# Substitutions in a minibinder against a YcgL domain-containing protein

The target is a YcgL domain-containing protein from Gammaproteobacteria.

Target sequence: MNCYVYKGAKKDDYYLFLPDEFEESAPPAALPEVILQLLGELSLVVEVELTADRKLPQADVSQVIGDIQSQGFYLQMPKKDMRAEEAQYFN

Starting binder: SEEEARAALRLIFRMADRIIRNAPKLSESELRRALRALRRAIRRAIREFAGSPHPNYREILIAIMEVVAEVARRFERRRRRRRRSQ

Modelled complex:
Amino acid sequence: MNCYVYKGAKKDDYYLFLPDEFEESAPPAALPEVILQLLGELSLVVEVELTADRKLPQADVSQVIGDIQSQGFYLQMPKKDMRAEEAQYFN
Amino acid sequence: SEEEARAALRLIFRMADRIIRNAPKLSESELRRALRALRRAIRRAIREFAGSPHPNYREILIAIMEVVAEVARRFERRRRRRRRSQ
Repeated sequence: MNCYVYKGAKKDDYYLFLPDEFEESAPPAALPEVILQLLGELSLVVEVELTADRKLPQADVSQVIGDIQSQGFYLQMPKKDMRAEEAQYFN
Repeated sequence: SEEEARAALRLIFRMADRIIRNAPKLSESELRRALRALRRAIRRAIREFAGSPHPNYREILIAIMEVVAEVARRFERRRRRRRRSQ
């Protein structure tokens, strides 16, 4: 499975994995608006082939494919301490 | 189950998008109700599926709430400015 990796202008170290390439000015209609708001303007970084032996920084390939099949994309997020943010919203 | 966790996430994407698209059309009370509903849905999903094999499940739900809350705050500031000038 080929995958197109985009980065967003608003967030460092966030990456968006899509099954199809798109023009940067015309993101896919299936991509949720909340994700576009999160990431800002998207720029293509790299095309990768997702094979069973591919090593990814923060996920198994099967989980990335599962997300793409379920929701149309996979969002890679940097690992951060979420305790302060969780207390603000989920107390 | 993993399928249920993914379905919950898709629902929360739809809820968030509806709030973002409709924020200009909602009264202050309607927007607050919509935000509370989204927060409850996210809290429930985190509680029920925190052990999900999805690598970013909790993190993406929190990020969704932050984005929607920020959009709502930005719109509230615009409303306050219009009220002052009227």

All structures here are computed, so every effect on binding is a prediction, not a measurement.

1. Q: What does Ile62 to Trp do in the binder's third helix?

A: The modelled interaction gets weaker. Isoleucine rests against the target's Met82, Glu86 and Phe90, whereas tryptophan finds no lasting partner and the binder docks differently. The ring is probably too bulky for this spot.

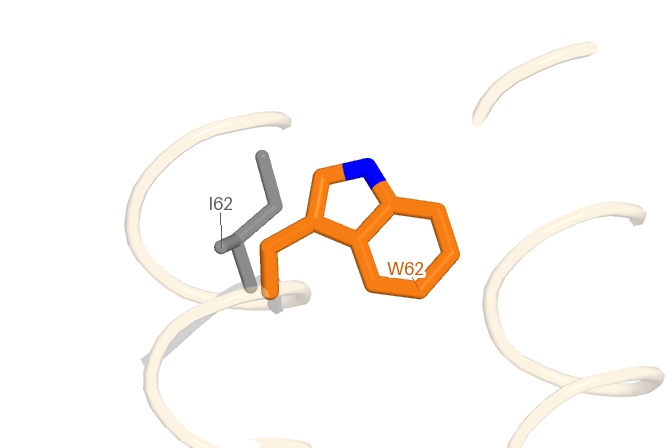
Ile62 to Trp, with the old binder overlaid on the new pose and no target residue near enough to draw; close-ups show old side chains in gray, new ones in orange and target residues in blue. In every panel, a dashed line is a polar contact in that particular model; some don't hold up in repeat predictions, and the text doesn't count them.

2. Q: How does Met65 to Glu, on the same helix, fare?

A: The calculation strongly disfavors it. Methionine lies against the target's Tyr89, but glutamate makes no stable contact and the binder shifts. A carboxylate is likely a poor replacement for a greasy chain beside an aromatic ring.

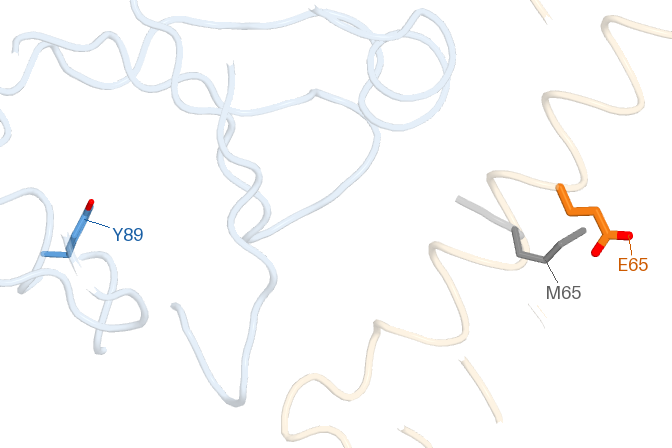
Met65 to Glu, with the target's Tyr89.

3. Q: What about Ala69 to Pro, a turn further along?

A: This variant's modelled interaction is much weaker. Alanine touches the target's Tyr89, and proline loses that contact. Proline also cannot donate a backbone hydrogen bond, so it may distort the third helix.

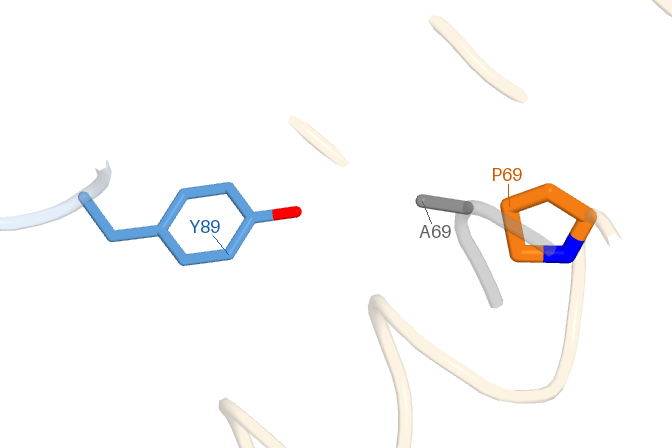
Ala69 to Pro, with the target's Tyr89.

4. Q: What happens with Phe13 to Leu in the first helix?

A: The modelled interaction gets stronger, and this variant becomes the running best. Leucine keeps phenylalanine's contacts with the target's Pro32, Ile35 and Phe73, while giving up Val34 and Gln71. A smaller hydrophobic group may settle more comfortably into this patch, though the contacts alone do not explain the gain.

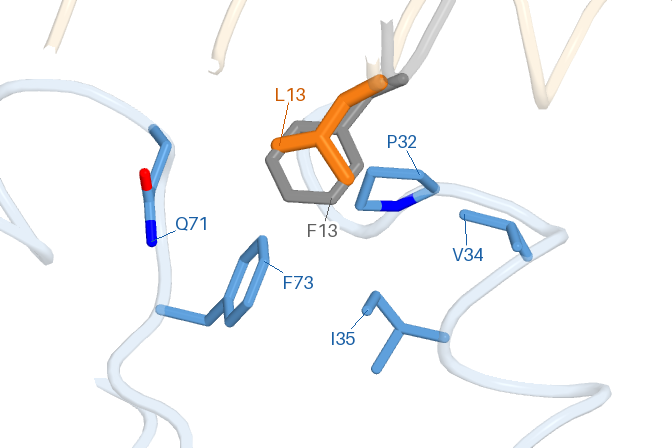
Phe13 to Leu, with the target's Pro32, Val34, Ile35, Gln71 and Phe73.

5. Q: With Leu13 carried forward, what does Arg6 to Lys do in the first helix?

A: It is heavily disfavored by the calculation. Arginine forms a salt bridge with the target's Asp67, hydrogen-bonds to the Gly66 backbone and leans on Ser70. With lysine, the binder cannot be placed reliably. Positive charge alone seems insufficient without arginine's reach and broad, flat tip.

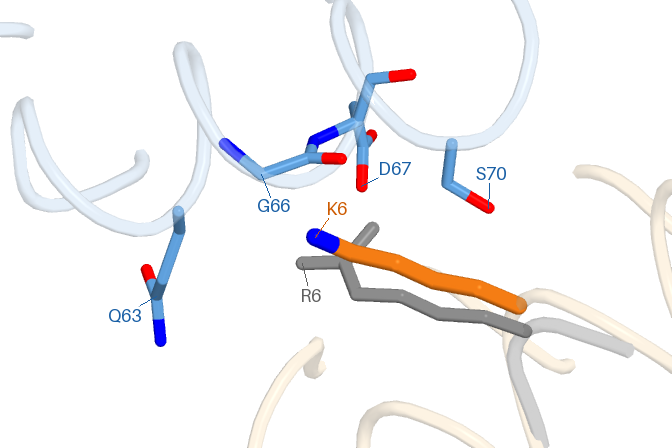
Arg6 to Lys, overlaid on the earlier pose, with the target's Gln63, Gly66, Asp67 and Ser70.

6. Q: How does Asp17 to Trp, further along that helix, compare?

A: The modelled interaction becomes far weaker. Aspartate hydrogen-bonds to the backbone of the target's Glu33, while the tryptophan variant has no dependable docking position. A large ring plausibly cannot fit so close to the target's main chain.

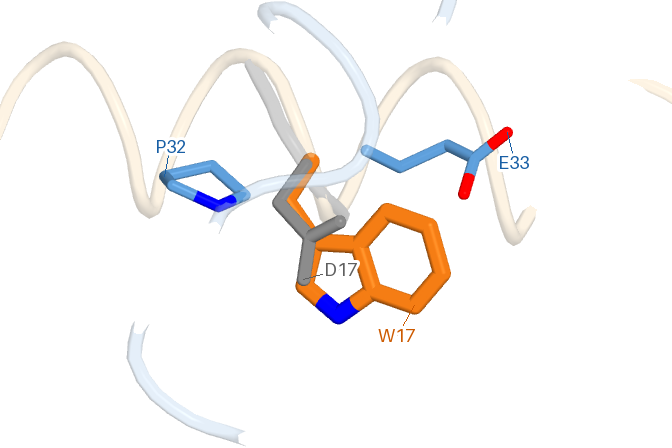
Asp17 to Trp, overlaid on the earlier pose, with the target's Pro32 and Glu33.

7. Q: What is the effect of Leu13 to Lys?

A: The calculation disfavors it by a wide margin. Leucine nestles among the target's Pro32, Ile35 and Phe73, and with lysine the binder's placement becomes uncertain. Burying a charge in this nonpolar patch is probably costly.

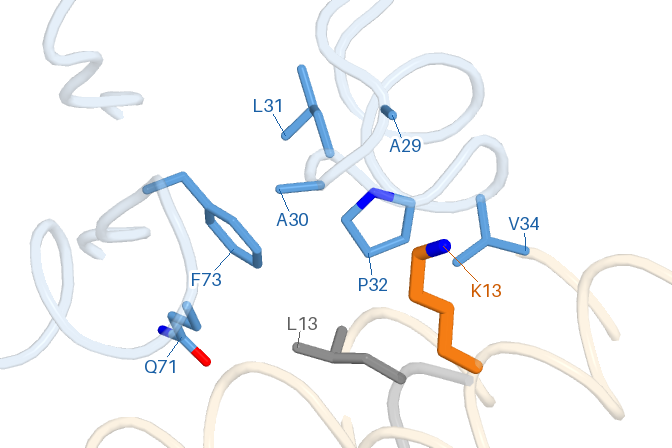
Leu13 to Lys, with target residues including Pro32, Val34, Gln71 and Phe73.

8. Q: What does Ile64 to Ala do in the third helix?

A: The modelled interaction weakens. Isoleucine only grazes the target's Val34, and alanine still touches it, so the local contact offers no explanation. The binder's Arg10 does lose the target's Ser70, hinting that the larger side chain helps position the helices.

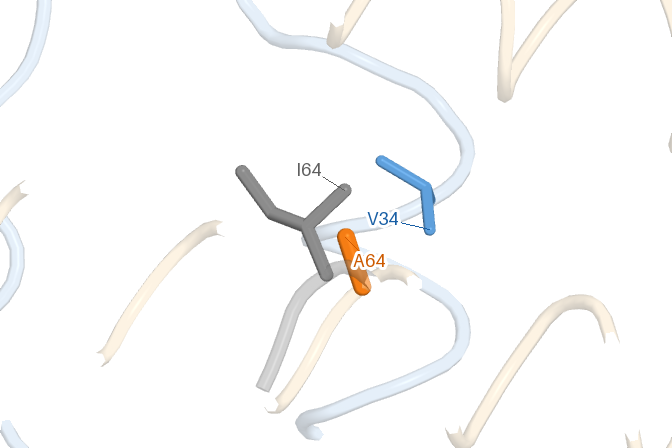
Ile64 to Ala, with the target's Val34.

9. Q: How does Arg6 to Asn perform?

A: It is strongly disfavored by the calculation, and no convincing docked arrangement emerges. Asparagine can hydrogen-bond, but it is neutral and probably too short to span the target's Gly66, Asp67 and Ser70 as arginine does.

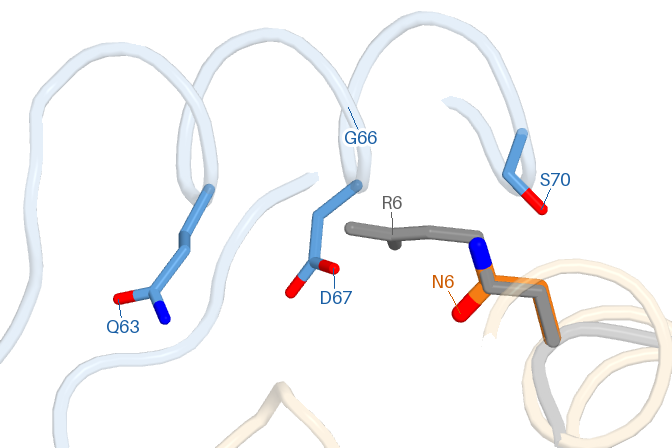
Arg6 to Asn, overlaid on the earlier pose, with the target's Gln63, Gly66, Asp67 and Ser70.

10. Q: What comes of Arg10 to Tyr in the first helix?

A: The result is a weaker modelled interaction. Arginine hydrogen-bonds to the target's Ser70. Tyrosine instead bonds to Asp67 and touches Gln71 and Phe73, with the binder in a different pose. These new partners apparently do not make up for the original arrangement.

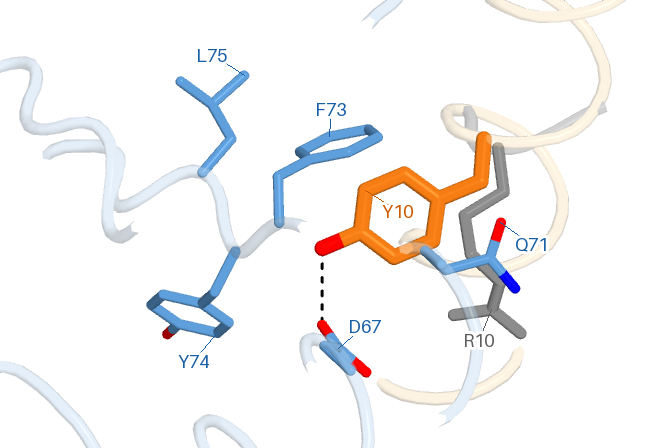
Arg10 to Tyr, with the old binder overlaid on the new pose and target residues including Asp67, Gln71 and Phe73.

11. Q: What about Val67 to Leu in the binder's third helix?

A: The modelled interaction gets much weaker. Leucine meets the same target residues as valine, namely Val34, Gln37 and Leu38. However, the binder shifts, and its Arg6 leaves the target's Gly66, Asp67 and Ser70. The extra carbon may be enough to dislodge a close fit.

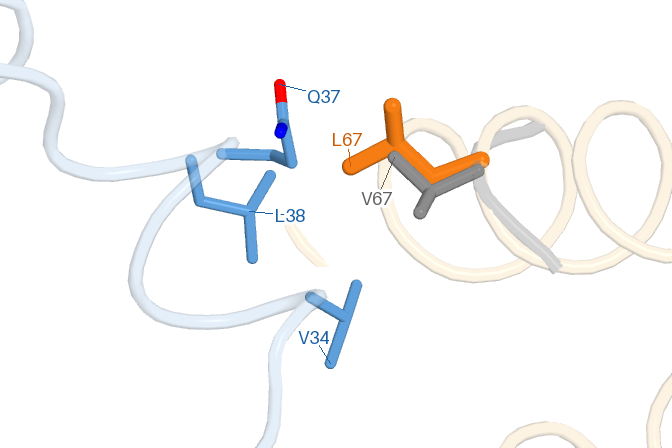
Val67 to Leu, with the old binder overlaid on the new pose and the target's Val34, Gln37 and Leu38.

12. Q: How does Arg6 to Tyr turn out?

A: The calculation disfavors it, though less than lysine or asparagine. Tyrosine hydrogen-bonds to the target's Gln63 and Asp67 and still lies against Ser70, but the salt bridge and the Gly66 backbone bond are gone. A large, flat, polar group seems to replace part of what arginine offers.

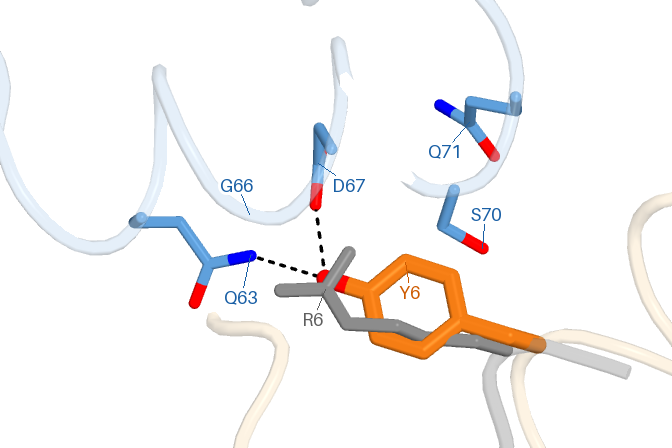
Arg6 to Tyr, with the target's Gln63, Gly66, Asp67, Ser70 and Gln71.

13. Q: What does Ala63 to Gln do in the binder's third helix?

A: It weakens the modelled interaction. Alanine sits against the target's Leu38, whereas glutamine hydrogen-bonds to the target's Lys11 in a shifted pose. The longer, polar chain likely fits poorly where a methyl group meets leucine.

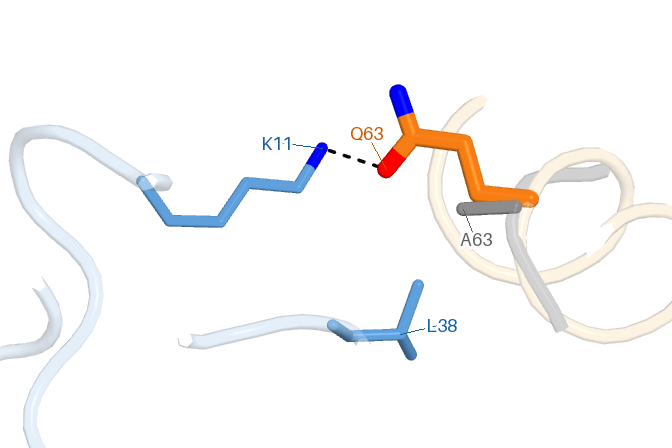
Ala63 to Gln, with the old binder overlaid on the new pose and the target's Lys11 and Leu38.

14. Q: How does Arg10 to Val fare?

A: This substitution is sharply disfavored by the calculation. Valine loses the hydrogen bond to the target's Ser70 and only brushes Gln71, while the binder's Arg6 also loses some contact. Since tyrosine costs less here, length and a polar tip both appear useful.

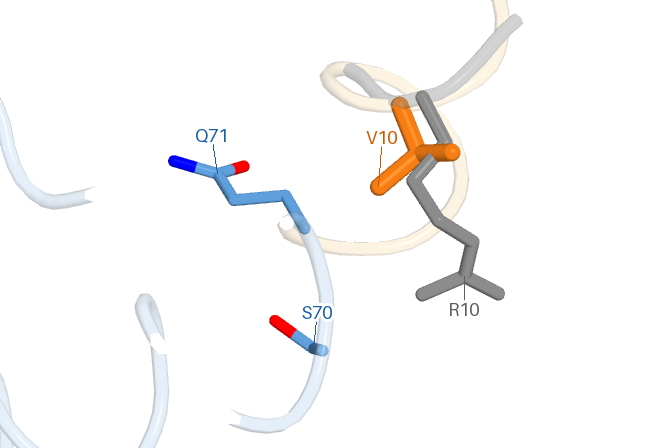
Arg10 to Val, with the target's Ser70 and Gln71.

15. Q: What is the effect of Arg39 to Ile in the second helix?

A: The modelled interaction is weaker. Arginine lies against the target's Tyr89 and Phe90, while isoleucine makes no persistent contact. Although hydrophobic, it may simply be too short to reach those rings.

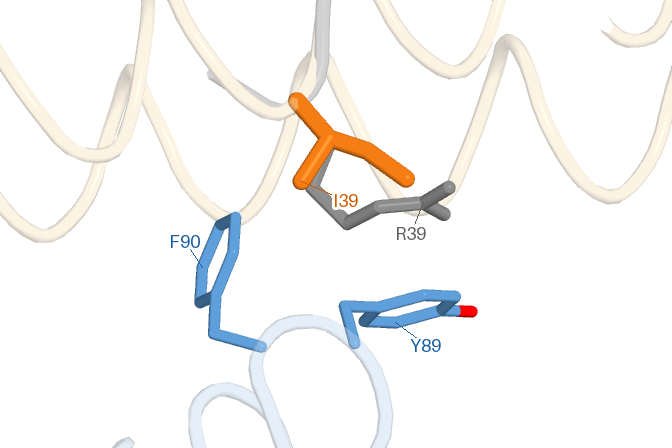
Arg39 to Ile, with the target's Tyr89 and Phe90.

16. Q: What happens with Glu66 to Gln in the binder's third helix?

A: The modelled interaction stays about the same, and the substitution is not kept. Glutamine preserves the contact with the target's Tyr89 and removes a negative charge near the target's Glu85. That repulsion apparently costs little.

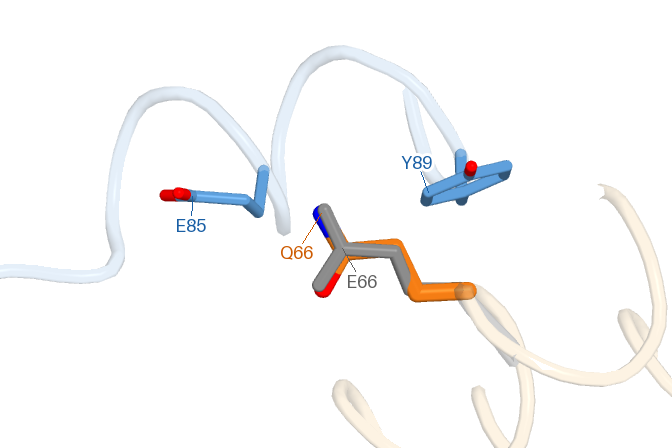
Glu66 to Gln, with the target's Glu85 and Tyr89.

17. Q: What does Arg6 to Ser do?

A: It leaves the modelled interaction far weaker, with no trustworthy pose. Serine's small hydroxyl group presumably cannot reproduce arginine's reach to the target's Gly66 backbone, and it offers no charge to pair with Asp67.

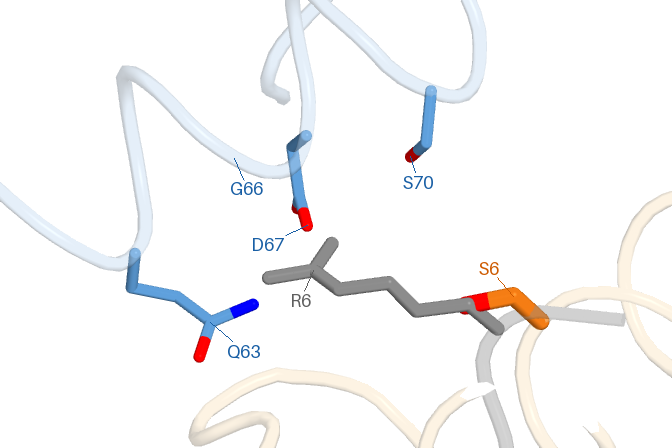
Arg6 to Ser, with the target's Gln63, Gly66, Asp67 and Ser70.

18. Q: How does Ile20 to Glu in the first helix compare?

A: The calculation strongly disfavors this variant. Isoleucine covers the target's Glu33, Val34 and Gln37, and with glutamate the binder's position is unresolved. The substitution probably sacrifices nonpolar packing while bringing a like charge close to Glu33.

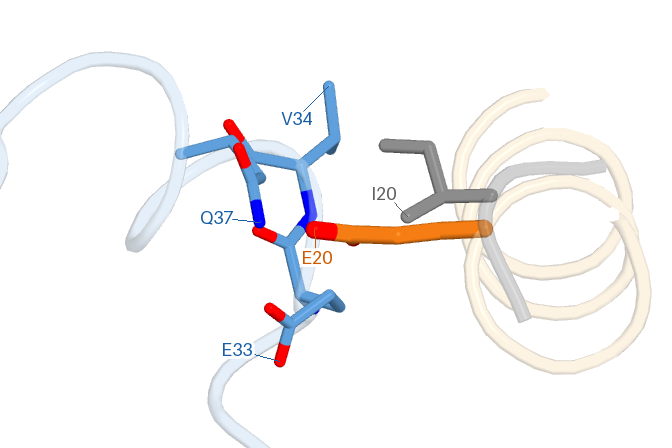
Ile20 to Glu, overlaid on the earlier pose, with the target's Glu33, Val34 and Gln37.

19. Q: What comes of Asp17 to Ser?

A: It is favored by the calculation and becomes the running best. Serine keeps the hydrogen bond to the target's Glu33 backbone, adds a bond to the Val34 backbone and rests against Glu33. A small, neutral hydroxyl may suit this spot because it avoids both tryptophan's bulk and aspartate's charge beside a glutamate.

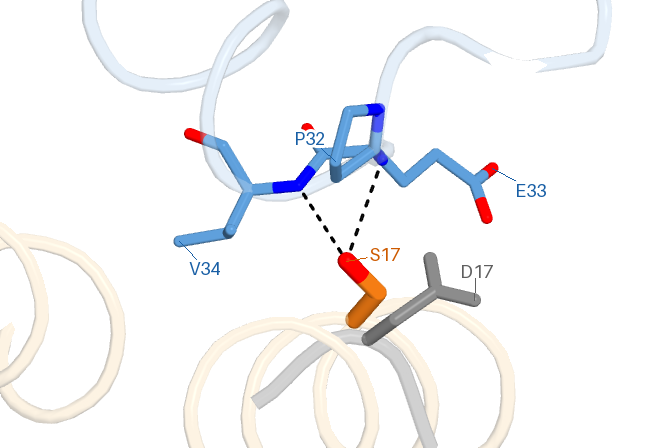
Asp17 to Ser, with the target's Pro32, Glu33 and Val34.

The best design overall carries Phe13 to Leu and Asp17 to Ser. Its modelled interaction is stronger than the starting binder's, and its interface is predicted with confidence.

Final binder: SEEEARAALRLILRMASRIIRNAPKLSESELRRALRALRRAIRRAIREFAGSPHPNYREILIAIMEVVAEVARRFERRRRRRRRSQ

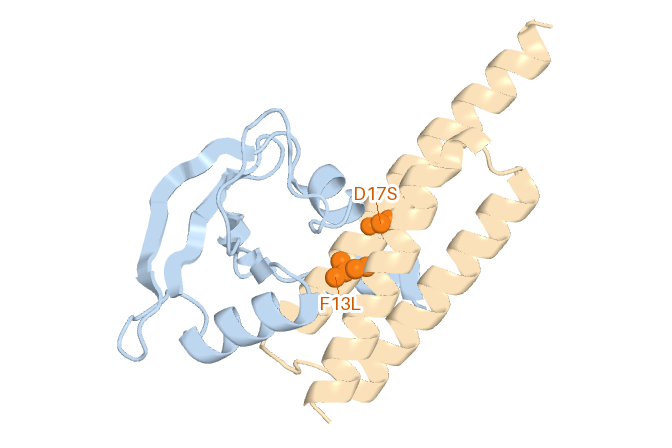
The whole final complex, with the target in pale blue, the binder in pale orange and the side chains that differ from the start as orange spheres.

So what does this target want? On the binder's first helix, the predictions favor arginine at positions 6 and 10, facing the target's Asp67 and Ser70. They favor a medium-sized hydrophobic residue, leucine, at 13 against the target's Pro32, Ile35 and Phe73. Position 17 does best with a small, neutral serine bonding to the target's backbone, and position 20 with a nonpolar isoleucine beside the target's Val34.

On the binder's other helices, the predictions favor compact Ala63 and Val67 against the target's Leu38, with Ile64 kept alongside. The binder's Ile62, Met65, Ala69 and long Arg39 suit the target's surface from Met82 to Phe90, while position 66 accepts glutamate or glutamine.

The calculations argue against replacing the binder's Arg6 or Arg10, adding charge at 13, 20 or 65, adding bulk at 17, 62, 63 or 67, shortening 39 or 64, and placing proline at 69.